Researcher: Which surface of human SH3BGRL does this antibody Fv cover? Here are the sequences.

Target: VIRVYIASSSGSTAIKKKQQDVLGFLEANKIGFEEKDIAANEENRKWMRENVPENSRPATGYPLPPQIFNESQYRGDYDAFFEARENNAVYAFLGLTAPPGSKEAEVQAKQQA

Starting Fv: VH: EVQLVESGAEVKKPGSSVKVSCKASGGTFSNYAISWVRQAPGQGPEWMGGIIPILGIAKYAPKFQGRVTITADDFAGTVYMELSSLRSEDTAMYYCAKDSSGWYDFDYWGKGTTVTVSS VL: QSVLTQPPSVSAAPGQKVTISCSGSSSNIGNDYVSWYQQLPGTAPKLLIYENNKRPSGIPDRFSGSKSGTSATLGITGLQTGDEANYYCGTWDSSLSAYYVFGGGTKLTVL

Modeller: It covers a charged helix bearing target E42, R45, K46 and R49, plus loops around target S9 and Y62. Numbering is sequential along each chain, not by an antibody scheme. All structures and substitution effects come from computational predictions of the interface, not from measurements.

Researcher: The first candidate combines VH S35H, I52M and D105E with VL E51D. What happens?

Modeller: VH I52 rests against target R45 and Y62, VL E51 grazes target R49, and the others make no steady contact. The candidate is a slightly better predicted binder and becomes the template, the design on which further substitutions are made. VH M52 keeps the same partners, VL D51 loses its touch, and VH Y104 gains a hydrogen bond to target E42. No substitution can be credited alone.

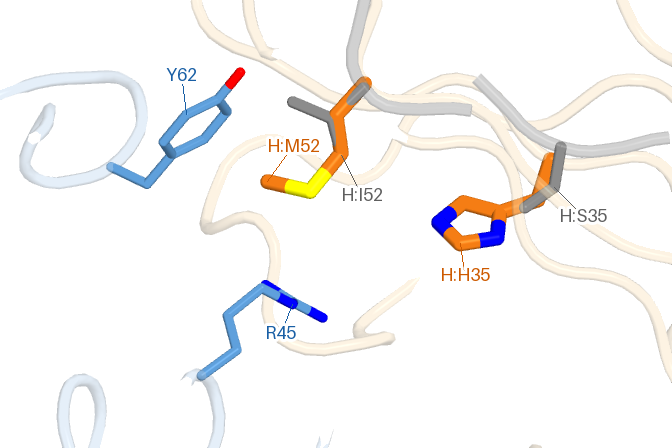
VH I52M and S35H with target R45 and Y62, old side chains in gray, new ones in orange and target residues in blue. These views use one predicted model apiece and draw its polar contacts as dashes; the description keeps to bonds found in a majority of the models.

Researcher: What about VH H35S with VL S94R?

Modeller: Neither old residue steadily touches the target. Predicted binding is slightly poorer, so the template stays. VL R94 lies against target K46, while VH L55 loses its backbone hydrogen bonds to target S9 and S10, which may outweigh gains elsewhere.

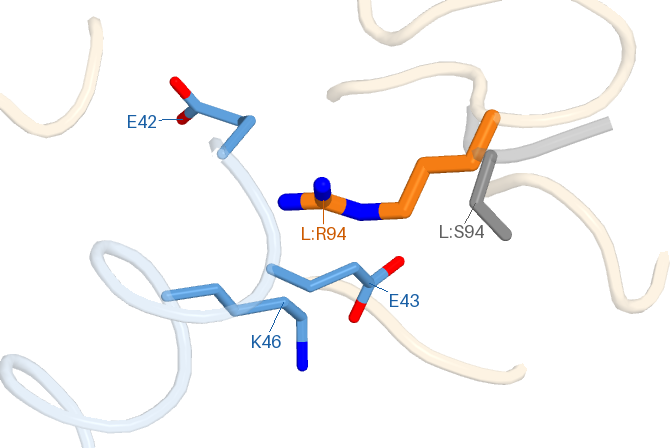
VL S94R with target E42, E43 and K46.

Researcher: And VL K54R by itself?

Modeller: VL K54 has no stable target partner. The substitution gives a poorer predicted binder and is set aside. The arginine forms a salt bridge with target E54, but VH Y104 loses its hydrogen bonds to target E42 and R45, possibly a poor trade in this setting.

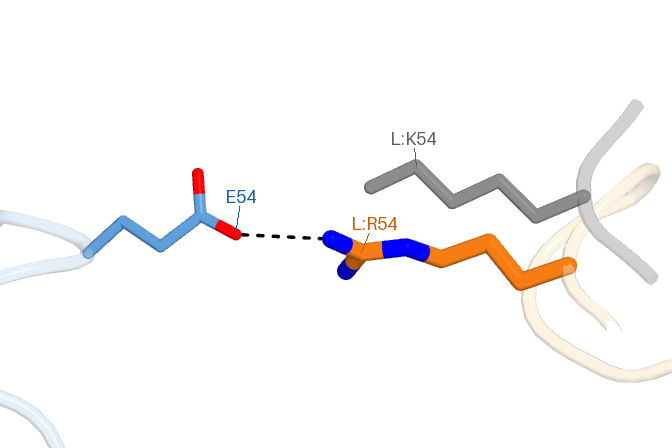
VL K54R with target E54.

Researcher: What does VH W103Y do?

Modeller: The tryptophan, in CDR-H3, lies against target R45 and R49. This candidate is a poorer predicted binder. Tyrosine keeps both partners and hydrogen-bonds to the backbone of target R45, yet VH Y104 again loses its bonds. The larger ring probably supports this loop better against the arginines, and the template retains it.

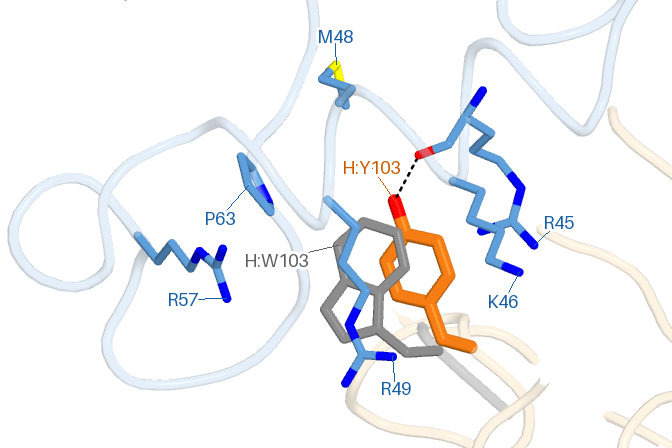
VH W103Y with target residues including R45, K46 and R49.

Researcher: How about VH T28P with VL S35Y, K54R and Y100E?

Modeller: None of the old residues has a lasting target contact. Together the substitutions make a far better predicted binder, which becomes the template. VL Y35 hydrogen-bonds to target R49, VL R54 pairs with target E54, and the other two remain without steady contact. VH Y104 loses its bond to target R45 but keeps that to E42. Since VL K54R alone was unfavorable, the gain presumably depends on its companions.

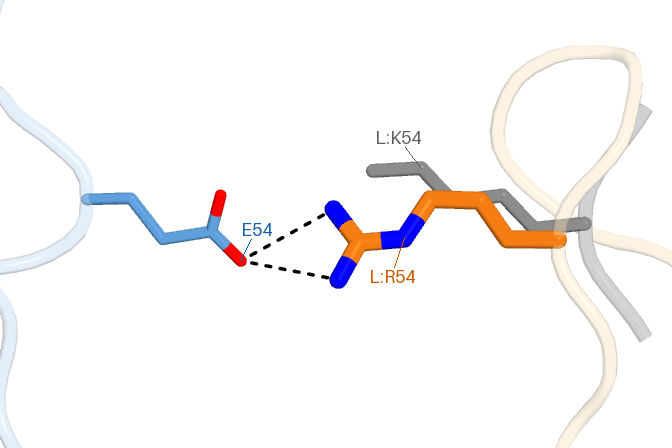
VL K54R with target E54.

Researcher: What if VL S94R comes alone?

Modeller: The serine, in CDR-L3, now brushes target E43. Predicted binding is essentially unchanged, and the template stands. The arginine sits near the like charge of target K46, which may offset small gains elsewhere.

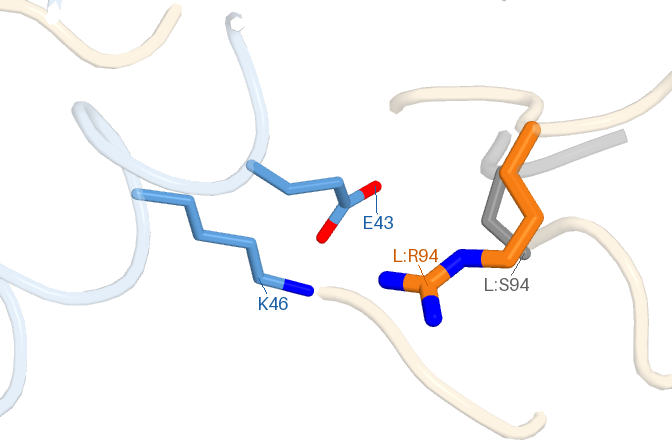
VL S94R with target E43 and K46.

Researcher: And VL N31D, in CDR-L1?

Modeller: VL N31 hydrogen-bonds through its backbone to target K46. The result is a far poorer predicted binder, which is dropped. Aspartate makes a salt bridge with that lysine, but VH W103 and Y104 lose target E42, and VH G56 loses its bond to target S9. The new pairing may shift how the Fv sits.

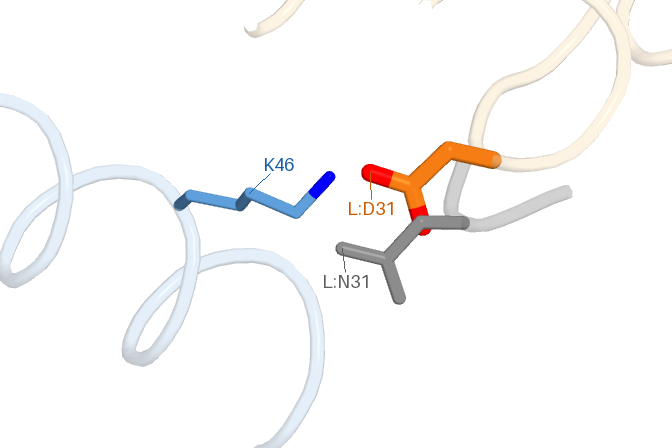
VL N31D with target K46.

Researcher: How does VL Y33L fare?

Modeller: This CDR-L1 tyrosine leans on target R49. Leucine makes a poorer predicted binder, so tyrosine stays. The new side chain hardly reaches the arginine, and hydrogen bonds to the backbone of target T60 and Y62 disappear. A broad aromatic ring likely suits this charged surface better.

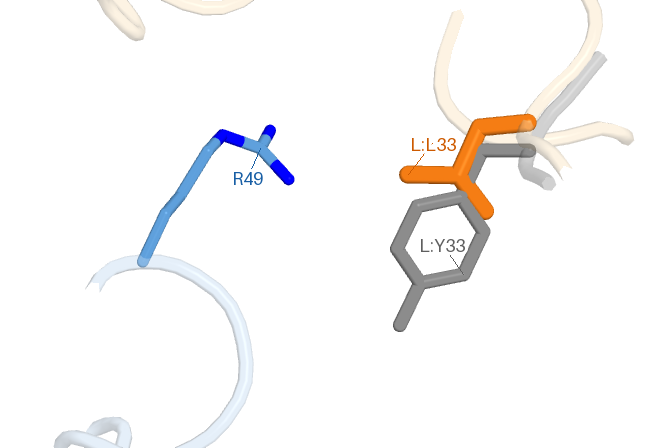
VL Y33L with target R49.

Researcher: Suppose VH H35S and A58T accompany VL S94R.

Modeller: Neither VH residue has a steady contact, and VL S94 only skims target E43. This is a better predicted binder and the new template. VL R94 now forms a salt bridge with target E43, though still near K46. VH Y104 regains its bond to target R45, and VH S101 adds one to target R49. The VH substitutions gain no contacts themselves but may act indirectly, since VL S94R alone made little difference.

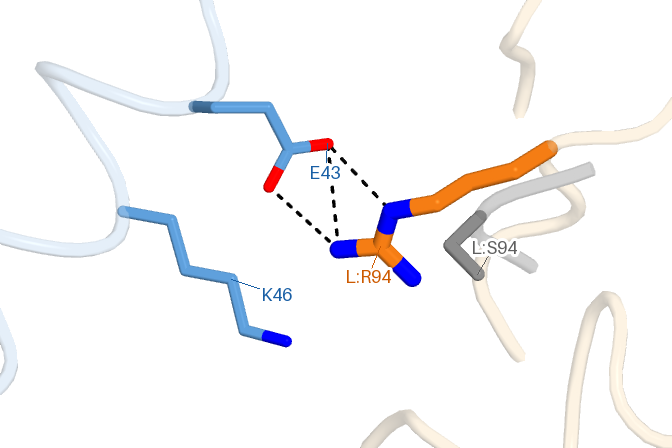
VL S94R with target E43 and K46.

Researcher: What comes of VL N31D with VL Y35S?

Modeller: VL N31 has its backbone bond to target K46, while VL Y35 no longer holds a steady contact. The candidate is a comparable predicted binder and is not adopted. VL D31 keeps the backbone bond without forming a salt bridge, and the other contacts hold, perhaps explaining why aspartate is tolerated here.

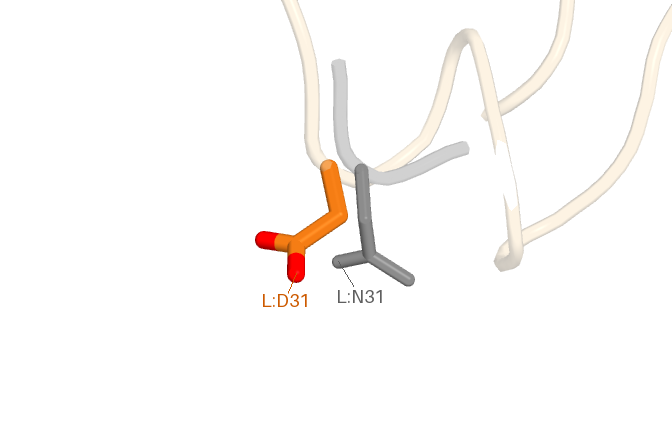
VL N31D, with no target residue near enough to draw.

Researcher: And those two together with VH G50S?

Modeller: VH G50, in CDR-H2, has no regular target partner, nor does VL Y35, while VL N31 bonds to target K46. Again predicted binding is about level, leaving the template in place. The backbone bond persists and neither serine engages the target, so the interface seems indifferent.

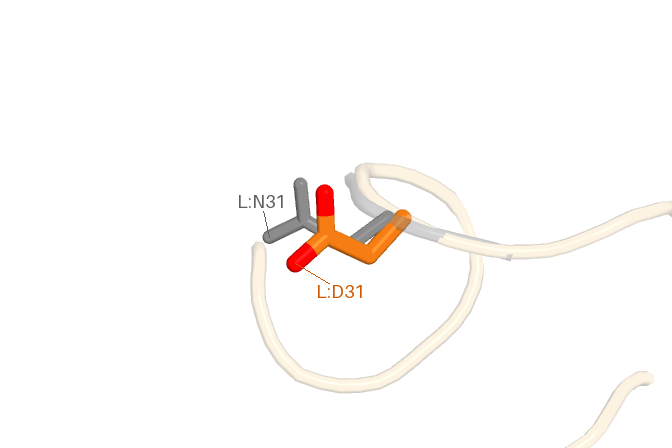
VL N31D in this candidate, with no target residue in drawing range.

Researcher: What about VH S35H and G50S with VL N31D?

Modeller: Of the old residues, only VL N31 steadily contacts the target, at K46. A slightly poorer predicted binder results, and the template is kept. That backbone bond survives, but VH Y104 loses target R45. Histidine may disturb the loop indirectly, though its effect is not isolated.

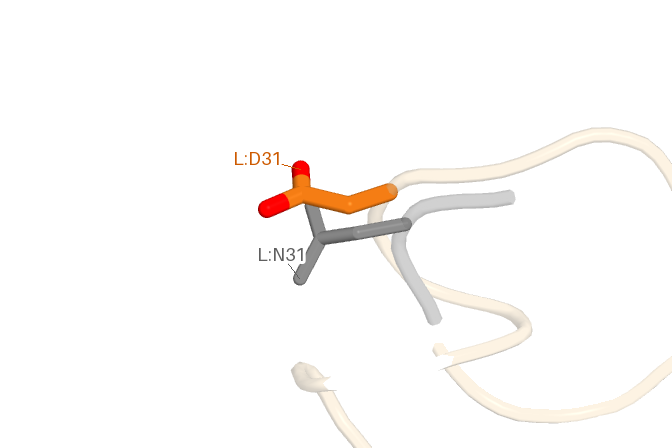
VL N31D, without any target residue close enough to show.

Researcher: What happens with VH G102E and Y104K?

Modeller: Both CDR-H3 residues hydrogen-bond to target R45, the glycine through its backbone. The candidate is a far poorer predicted binder and is discarded. It cannot be placed reliably on the target, so contacts offer no explanation. Losing glycine's flexibility or bringing lysine near an arginine could each contribute.

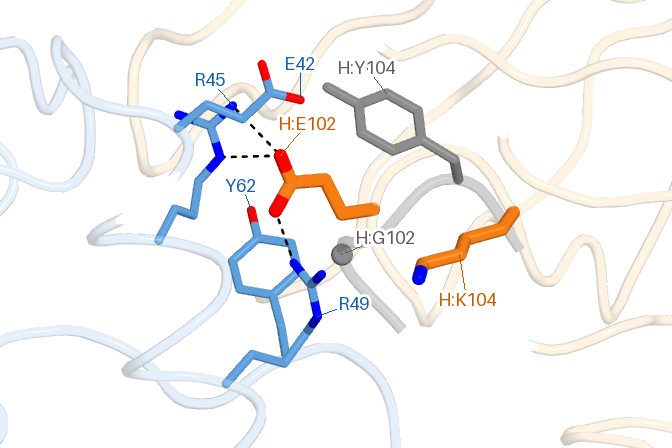
VH G102E and Y104K with target E42, R45, R49 and Y62.

Researcher: And VH I57L?

Modeller: This CDR-H2 isoleucine nestles against target I38 and A39. With leucine, predicted binding is slightly poorer. It keeps only target A39, and VH G56 loses its bond to target S9, suggesting that isoleucine's branching fits more snugly.

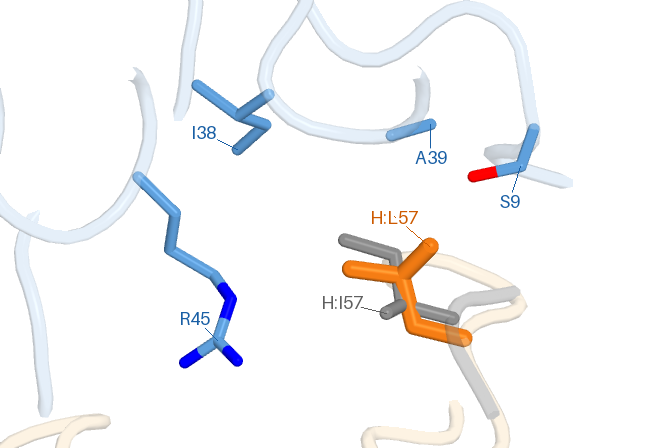
VH I57L with target S9, I38, A39 and R45.

Researcher: Which design comes out best overall?

Modeller: The standing template, a far better predicted binder than the start, with a confidently modelled interface. It carries VH T28P, I52M, A58T and D105E, and VL S35Y, E51D, K54R, S94R and Y100E.

Its sequence: VH: EVQLVESGAEVKKPGSSVKVSCKASGGPFSNYAISWVRQAPGQGPEWMGGIMPILGITKYAPKFQGRVTITADDFAGTVYMELSSLRSEDTAMYYCAKDSSGWYEFDYWGKGTTVTVSS VL: QSVLTQPPSVSAAPGQKVTISCSGSSSNIGNDYVYWYQQLPGTAPKLLIYDNNRRPSGIPDRFSGSKSGTSATLGITGLQTGDEANYYCGTWDRSLSAYEVFGGGTKLTVL

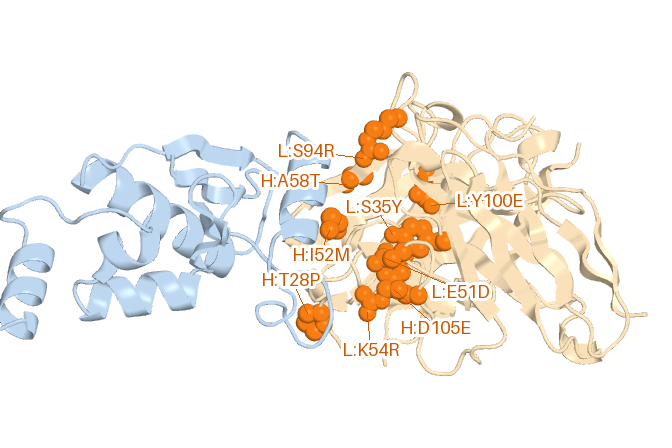
The final complex, with the target pale blue, the binder pale orange and side chains that differ from the start as orange spheres.

Researcher: So what does this target want from a binder?

Modeller: On the target's loops, the predictions favor hydrophobic side chains at VH 52, 54, 55 and 57, with backbone hydrogen bonds to target S9, S10 and Y62. Along the helix they favor aromatics at VH W103, VH Y104 and VL Y33, surrounded by complementary charges: VL D32 for target K46, VH E105 and VL D51 for target R49, and VL R94 for target E43.

They disfavor shrinking VH W103 or VL Y33, and charging VH 102 and 104 together. A new salt bridge is not enough by itself: it can accompany poorer predicted binding when CDR-H3 loses contacts with the helix.